Target, the chi subunit of DNA polymerase III from Pseudomonadota: MTQVDFYILDDKARINRYSLACRLTEKIYHQGRRVFIHTVSADEARHMERLLWTFRQGSFIPHGLLGSADATTTPVIIGSSGDAGEEQDVLINLAPEVPNFFSRFSRVAELIDREPEVKRSGRERFRFYRNRGYPMNTHNIDL

Starting antibody Fv: VH: EVQLLESGGGLVQPGGSLRLSCAASGLTRSDDDMTWVRQAPGKGLEWVSGILQAFRDKYYADSVKGRFTISRDNSKNTLYLQMNSLRAEDTAVYYCAKVGVGRTSFDYWGQGTLVTVSS VL: DIQMTQSPSSLSASVGDRVTITCRSSQGIINSLAWYQQKPEKAPQSLIYANNKLQSGVPSRFSGSGSGTDFTLTISNLQPEDFATYYCQQAYGDPYTFGGGTKVEIK

A model of the two together, with the target as the first chain:
């Protein structure tokens, strides 16, 4: 059954949810796992693609956009459509809604920062998983 | 093992104030939600107030909104309920409870503390 | 607020009987229904969470069923220690709300 982890940035945190996504992706990649990053728009997906190259000097995480990247050689895939291709390992959700395909994944990471609308939609997503009985953990992040 | 111990109940006149405490021990997770539930003599259970710990959100039943304030001191693992402008209908045993497995039920309860509001 | 209507308000039964208690919510609550047992002068104890899942240590003669708005607690092979008041509770919306309770008396 899908494990759901909420990562909630403290109001004092110096980073946003996109920077957190990069750090979490790096950690998961070094554990030998695959990551699918779900964004609300194609512009946000491209922003994440660029950020993964630049967020930390010397970071070489192979990644690419869904539909462009060869999944057999690319462990981190970024998408913004209603589709995650063949991905089913770790989902990082940056979108305001729970994607329809979430339950195919072994783990979902829900990233919440201090932006009011992100918190509002984050509360809705939290209730979504809780009311359906998914196993949940919460991580309060102070970076 | 989780143990919850309420204190601070007693007799108070209408319009008065009390502060309830719930000391928690044996908690294995810092993100568990904690709540107050009350039971008037001979009556059913009524949820009073709770903290959604993940978001630090505080919630109140309409019957106590504006008069009661919930808070939690994580360093002492203690939940508080500040009760102001007390009324006779607030007379009840007040239980502290913790959210359990699946986050849809209260699996640990304290023994309760009696609050009596009477002239 | 989500209203929880519980019936019957009381019942009497003999040891060995099958007892059924119903709970109805004023709107759909998906998997957010719990059942509690409360003995006289004691705190409530969780029996069932997420509609039909038994809490750890609860005898298998207790079962929960239902979905949406209609839920049932069943006690098979009623035992003397099952004399108690039973409450349903929804955790779908804020505030959480309880049913009015069902007192089970053993003949």
């Amino acid at each position: 059954m899908t494990q759901v982890d909420f990562y909630i940035l403290d109001d004092k945190a110096r980073i946003n949810r996109y920077s957190l996504a990069c750090r979490l992706t790096e950690k998961i990649y070094h554990q030998g796992r695959r990551v699918f990053i779900h964004t609300v728009s194609a512009d946000e997906a491209r922003h994440m693609e660029r950020l993964l190259w630049t967020f930390r000097q010397g970071s070489f995480i192979p990644h690419g956009l869904l539909g462009s990247a060869d999944a057999t050689t690319t462990p981190v895939i970024i998408g913004s459509s209603g589709d995650a291709g063949e991905e089913q390992d770790v989902l990082i959700n940056l979108a305001p809604e729970v994607p329809n395909f979430f339950s195919r994944f072994s783990r979902v990471a829900e990233l919440i920062d201090r932006e009011p609308e992100v918190k509002r939609s984050g509360r809705e997503r939290f209730r979504f998983y809780r009311n359906r009985g998914y196993p949940m953990n919460t991580h309060n992040i102070d970076l | 093992e989780v143990q919850l111990l309420e204190s601070g109940g007693g007799l108070v006149q209408p319009g008065g104030s009390l502060r309830l405490s719930c000391a928690a021990s044996g908690l294995t997770r810092s993100d568990d939600d904690m709540t107050w539930v009350r039971q008037a003599p001979g009556k059913g259970l009524e949820w009073v107030s709770g903290i959604l710990q993940a978001f630090r959100d505080k919630y109140y039943a309409d019957s106590v909104k504006g008069r009661f304030t919930i808070s939690r001191d994580n360093s002492k693992n203690t939940l508080y309920l500040q009760m102001n402008s007390l009324r006779a209908e607030d007379t009840a045993v007040y239980y502290c409870a913790k959210v359990g497995v699946g986050r849809t039920s209260f699996d640990y309860w304290g023994q309760g503390t009696l609050v009596t509001v009477s002239s | 607020d989500i209203q929880m209507t519980q019936s019957p308000s009381s019942l009497s039964a003999s040891v060995g009987d099958r007892v059924t208690i119903t709970c109805r919510s004023s709107q759909g609550i998906i998997n957010s229904l719990a059942w509690y047992q409360q003995k006289p002068e004691k705190a409530p104890q969780s029996l069932i969470y997420a509609n039909n899942k038994l809490q750890s240590g609860v005898p298998s003669r207790f079962s929960g069923s239902g979905s949406g708005t209609d839920f049932t607690l069943t006690i098979s092979n009623l035992q003397p220690e099952d004399f108690a008041t039973y409450y349903c509770q929804q955790a779908y919306g804020d505030p959480y709300t309880f049913g009015g309770g069902t007192k089970v008396e053993i003949k």

The site centers on a helical, arginine-rich stretch from Lys119 to Arg132, continues through Tyr134 into the strand from Met136 to Asn140, and includes Ile8 and Ile112. The heavy chain (HC) covers Phe126 and hydrogen-bonds to the strand, while the light chain (LC) meets Arg127, Arg130, Asn131 and Arg132.

Antibody residues carry HC or LC and are numbered sequentially along each chain; all others are the target's. Every structure and outcome here is a computed prediction, untested by experiment.

## Round 1

HC A54G removes a methyl group resting against Phe126 and Thr138, and LC N31T replaces an asparagine that grazes Asn131. The pair ranks far worse than the starting design, which remains the incumbent. No reliable binding mode emerges. Lost packing and a looser CDR-H2 are plausible causes, but the threonine could also be responsible.

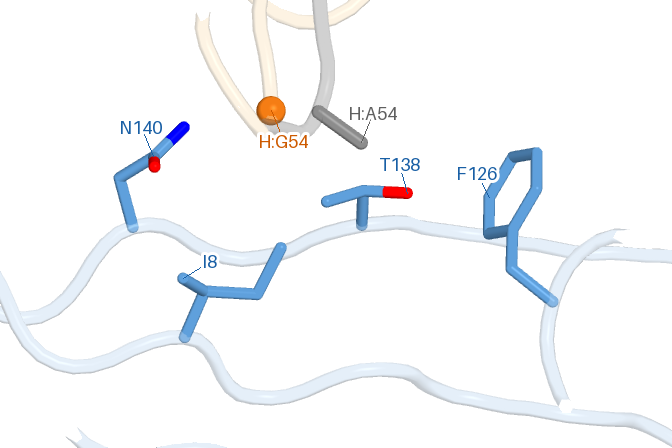
HC A54G near Ile8, Phe126, Thr138 and Asn140, with the old side chain gray, the new one orange and target residues blue. Dashes in these pictures mark polar contacts in a single prediction; the text follows the consensus of the predictions, so the two can differ.

## Round 2

HC Y59L changes a tyrosine lightly touching Arg127, while HC R103G removes a side chain lying against Arg130. Together they are predicted to be very damaging, and the complex becomes uncertain. Glycine may leave CDR-H3 too flexible and short of contact, though the mutations cannot be separated.

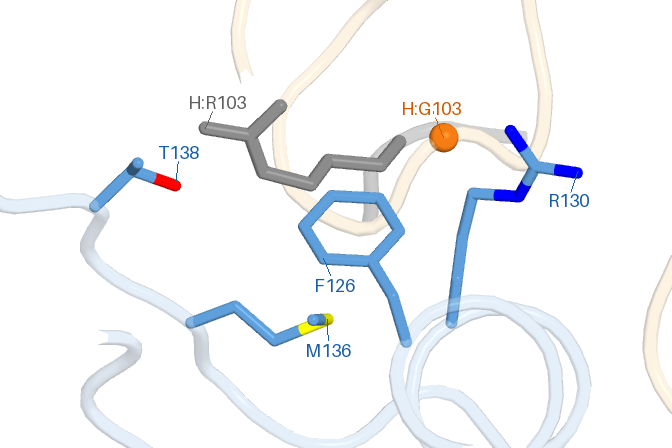
HC R103G, overlaid on the earlier pose, with Phe126, Arg130, Met136 and Thr138.

## Round 3

LC N31K lengthens the residue at the edge of Asn131 and adds a positive charge. This is predicted to strengthen binding, and the variant becomes the incumbent. The lysine brushes Asn131 and Arg132, and LC Ser32 settles against Asn131, although HC Arg29 loses its hydrogen bond to the Met136 backbone. A better fit of CDR-L1 seems likelier than a charge effect on so basic a surface.

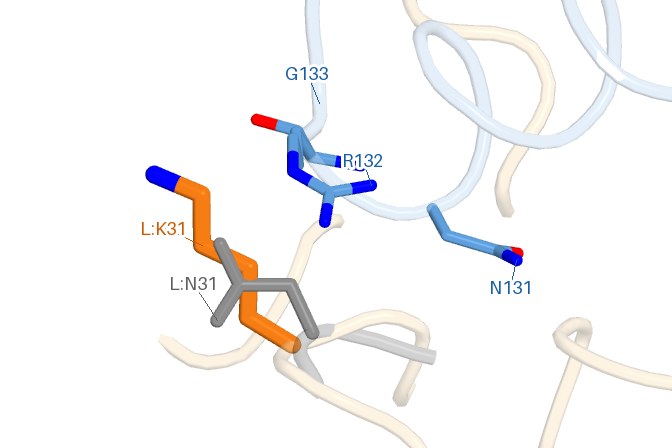
LC N31K beside Asn131, Arg132 and Gly133.

## Round 4

LC I29M swaps a branched side chain, in marginal contact with Asn131, for a longer, flexible one. It is expected to hurt badly and is dropped. The antibody can no longer be placed with confidence. So faint a contact hardly explains this, but the position usually supports CDR-L1 from within, and methionine may disturb the loop.

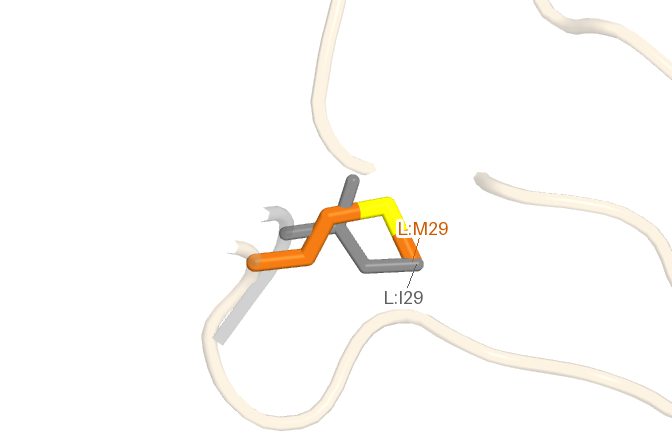
LC I29M overlaid on the earlier pose, with no target residue near enough to show.

## Round 5

HC R56M removes a salt bridge to Asp10, and HC Y59S removes the ring that skims Arg127. The combination is predicted to be tolerated, ranking about level, so the incumbent stays. Neither new residue holds a steady target contact. Both original interactions therefore look dispensable, which shifts suspicion in round 2 toward HC R103G.

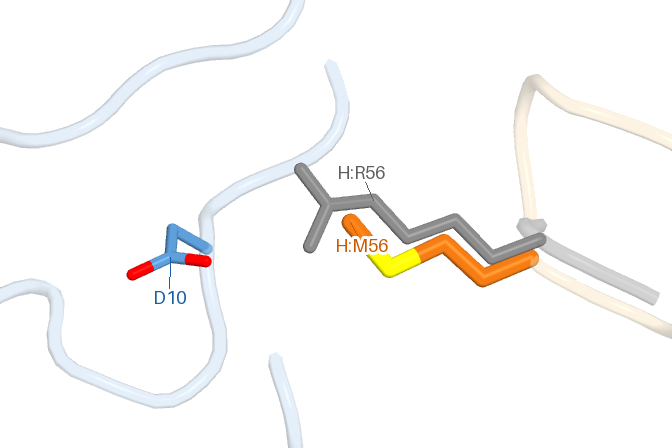
HC R56M and the target's Asp10.

## Round 6

LC I30Q makes a polar residue of the isoleucine nestled against Asn131 and Arg132. LC K53W replaces a lysine hydrogen-bonded to the Gly133 backbone. Predicted binding weakens sharply, and both are discarded. With no dependable structure to inspect, either lost hydrophobic contact or the bulk of tryptophan could be the cause.

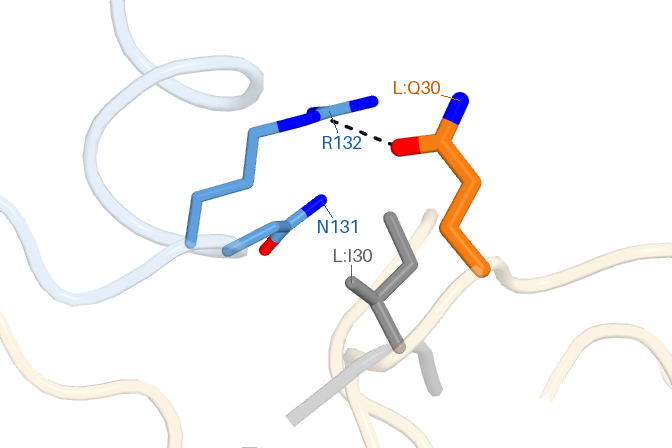
LC I30Q next to Asn131 and Arg132.

## Round 7

HC R103K trims the arginine now lying against Arg130 and Met136, and LC A91G changes a residue whose backbone hydrogen-bonds to Arg130. The double mutant ranks better and takes over as incumbent. The lysine only grazes Arg130, as the glycine does Arg130 and Asn131. HC Asp31 trades packing against Thr138 for a hydrogen bond, and LC Ser32 loses its packing against Asn131. Less crowding around Arg130 may be the benefit, but neither mutation can be credited alone.

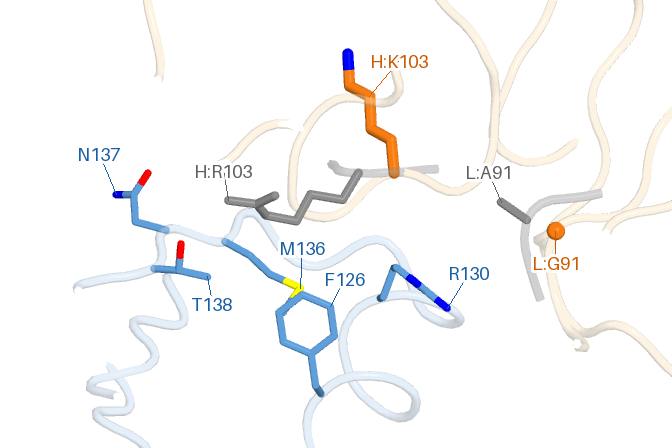
HC R103K and LC A91G, with Phe126, Arg130, Met136, Asn137 and Thr138.

## Round 8

HC F55N replaces the ring seated among Ile8, Gly122, Arg123 and Phe126, while LC K31R alters the lysine brushing Asn131 and Arg132. The result ranks far worse and is set aside. Its binding mode is unresolved. A small amide in a largely nonpolar hollow is the likelier problem, though arginine beside Arg132 may contribute.

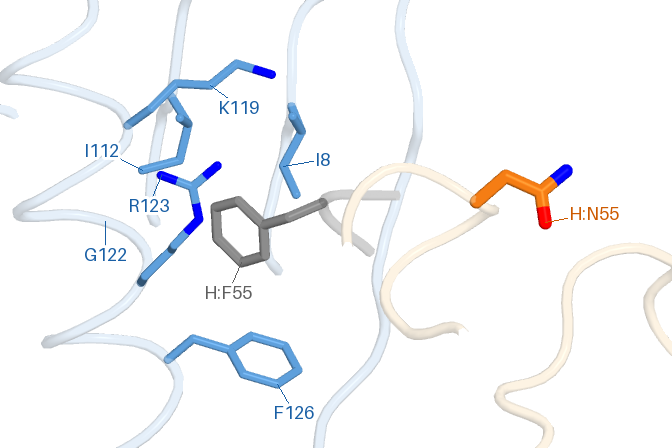
HC F55N, overlaid on the earlier pose, among Ile8, Ile112, Lys119, Gly122, Arg123 and Phe126.

## Round 9

LC K31H puts an imidazole in place of that same lightly engaged lysine. Predicted binding is essentially unchanged, and lysine is kept. Histidine leans on Arg132 and forms a backbone-to-backbone hydrogen bond with Asn131. Since it is mostly neutral, a full positive charge seems unnecessary here.

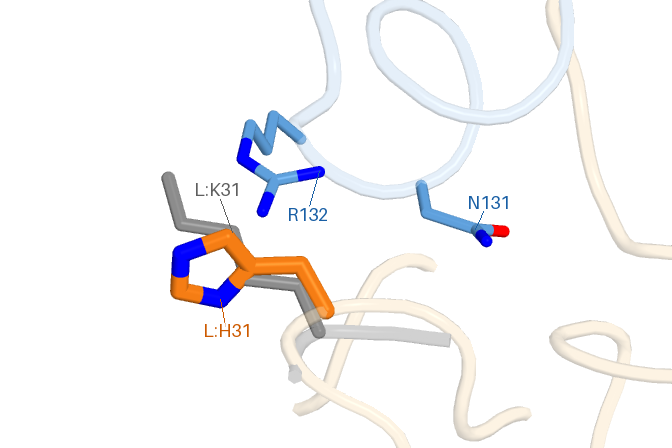
LC K31H alongside Asn131 and Arg132.

## Round 10

HC G102F adds a ring where glycine sits just within reach of Arg130, Tyr134 and Met136. The mutation is expected to hurt, so glycine stays. Phenylalanine does contact Gly133, Tyr134 and Pro135, and its neighbors gain interactions too. However, the hydrogen bonds from HC Asp31 to Thr138 and from LC Ser32 to Asn131 disappear, suggesting that the bulk shifts an established fit.

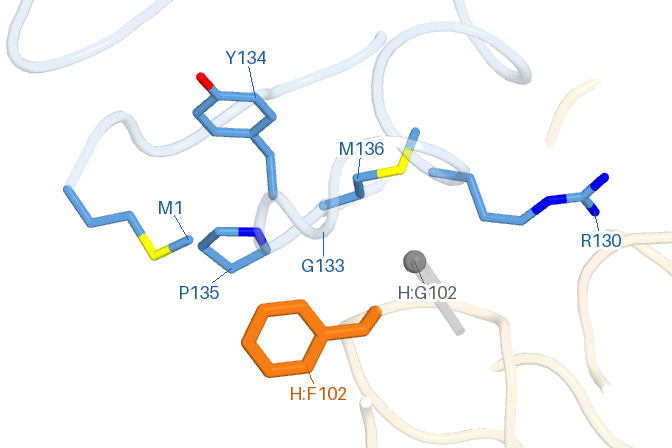
HC G102F with Arg130, Gly133, Tyr134, Pro135 and Met136.

## Round 11

HC D31N neutralizes the aspartate bonded to the backbone and side chain of Thr138, and HC R56G removes the Asp10 salt bridge. These are predicted to weaken binding greatly and are not kept. Asparagine preserves the Thr138 bonds and reaches Asn140, but glycine makes no steady contact and HC Ala54 slips off Phe126. As the salt bridge was expendable in round 5, a slackened CDR-H2 or the lost negative charge is a better guess.

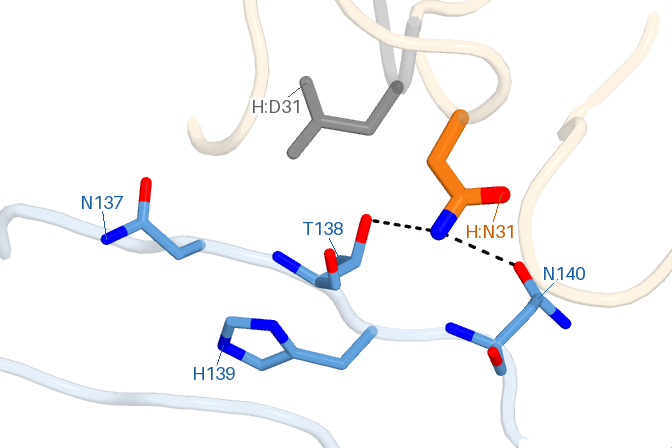
HC D31N by Asn137, Thr138, His139 and Asn140.

## Round 12

HC G100S and LC I29L change residues that have no steady target contact in the incumbent. The pair is predicted to be advantageous and is carried forward. Serine stays clear of the target, and leucine just reaches Asn131. LC Lys31 and LC Tyr92 gain backbone hydrogen bonds to Asn131, while LC Ser32 loses its bond there. The effect is probably indirect, through loop shape; branched leucine may preserve support that methionine could not.

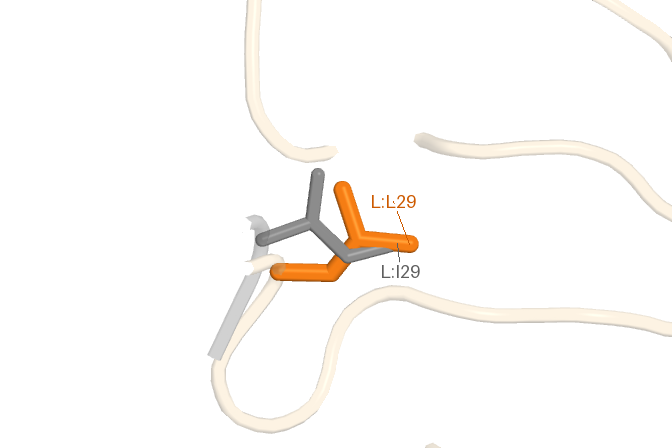
LC I29L, with no target residue close enough to draw.

## Round 13

HC T28I changes a threonine with no lasting target contact, and LC I30Y enlarges the residue against Asn131 and Arg132. The variant ranks about the same, leaving the incumbent in place. The new isoleucine makes no steady contact either; tyrosine keeps the packing and hydrogen-bonds to Arg132. HC Arg29 and HC Asp31 lose bonds to Asn137 and the Thr138 backbone, so gains and losses may cancel.

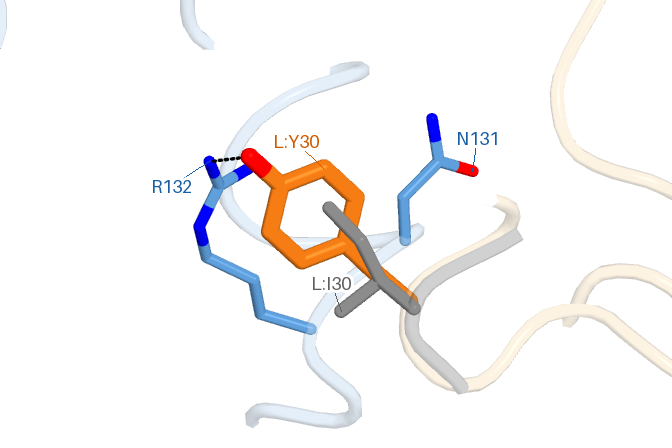
LC I30Y against Asn131 and Arg132.

## Round 14

HC L52K puts a charge in place of the leucine against Phe126, and HC G102R adds another at the glycine bordering Arg130, Tyr134 and Met136. The prediction is for much weaker binding, and both are rejected. Lysine ends up near the like-charged Arg130, while the new arginine finds no steady partner. HC Arg29, HC Ala54 and HC Asp57 also lose contacts. Repulsion and lost hydrophobic cover are likely, and bulk at HC position 102 may again play a part.

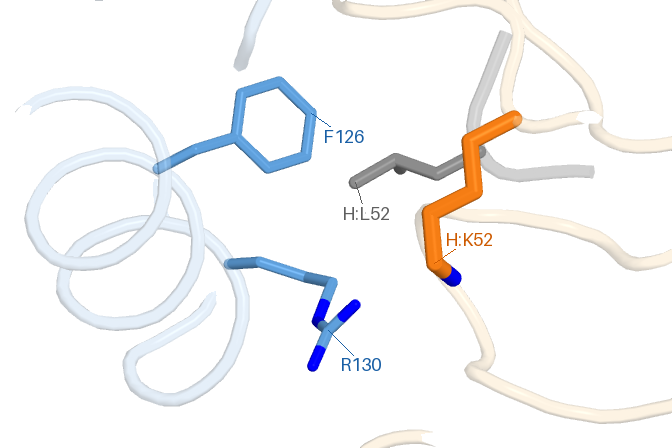
HC L52K near Phe126 and Arg130.

## Round 15

HC F55T, on its own, shrinks the residue filling the hollow between Ile8, Gly122, Arg123 and Phe126. It is predicted to be severely damaging, and phenylalanine stays. No trustworthy complex forms. Threonine, like asparagine in round 8, is probably too small and polar to replace the ring.

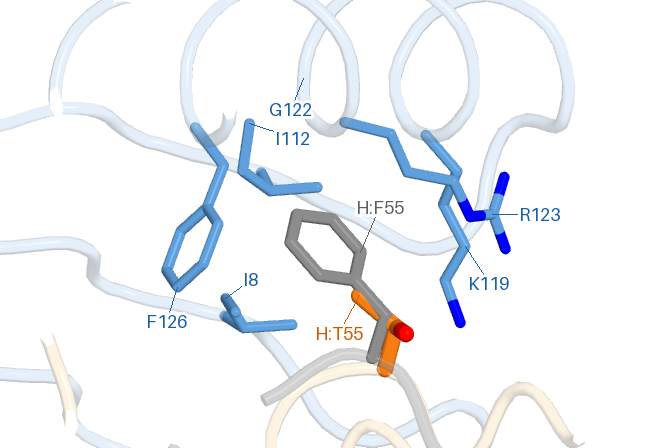
HC F55T, overlaid on the earlier pose, with Ile8, Ile112, Lys119, Gly122, Arg123 and Phe126.

## The final design and its site

The best design comes from round 12 and carries HC G100S, HC R103K, LC I29L, LC N31K and LC A91G. It ranks far better than the start, with a confidently predicted interface.

Final sequence: VH: EVQLLESGGGLVQPGGSLRLSCAASGLTRSDDDMTWVRQAPGKGLEWVSGILQAFRDKYYADSVKGRFTISRDNSKNTLYLQMNSLRAEDTAVYYCAKVSVGKTSFDYWGQGTLVTVSS VL: DIQMTQSPSSLSASVGDRVTITCRSSQGLIKSLAWYQQKPEKAPQSLIYANNKLQSGVPSRFSGSGSGTDFTLTISNLQPEDFATYYCQQGYGDPYTFGGGTKVEIK

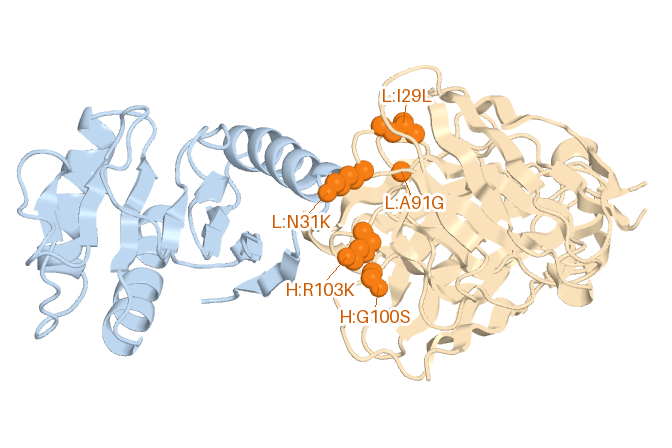
The whole final complex, with the target pale blue, the antibody pale orange and side chains that differ from the start as orange spheres.

The predictions favor a hydrophobic core around Phe126, with a large aromatic ring at HC Phe55 supported by HC Leu52 and HC Ala54. Polar partners surround it: HC Asp57 pairs with Arg123, and HC Arg29 and HC Asp31 hydrogen-bond to Asn137 and Thr138. At Asn131 and Arg132, they favor a sizeable, mostly nonpolar residue at LC 30, lysine or histidine at LC 31, and backbone hydrogen bonds from LC 31 and LC Tyr92. Behind these, LC 29 suits leucine or isoleucine.

The predictions argue against small polar residues at HC 55, methionine at LC 29 and bulk at HC 102. Less certainly, because the evidence comes from paired mutations, they discourage new glycines in CDR-H2 or at HC 103, and added positive charge near Arg130. Extra contacts alone do not ensure stronger predicted binding; the favored changes seem to adjust the fit while leaving the Phe126 core intact.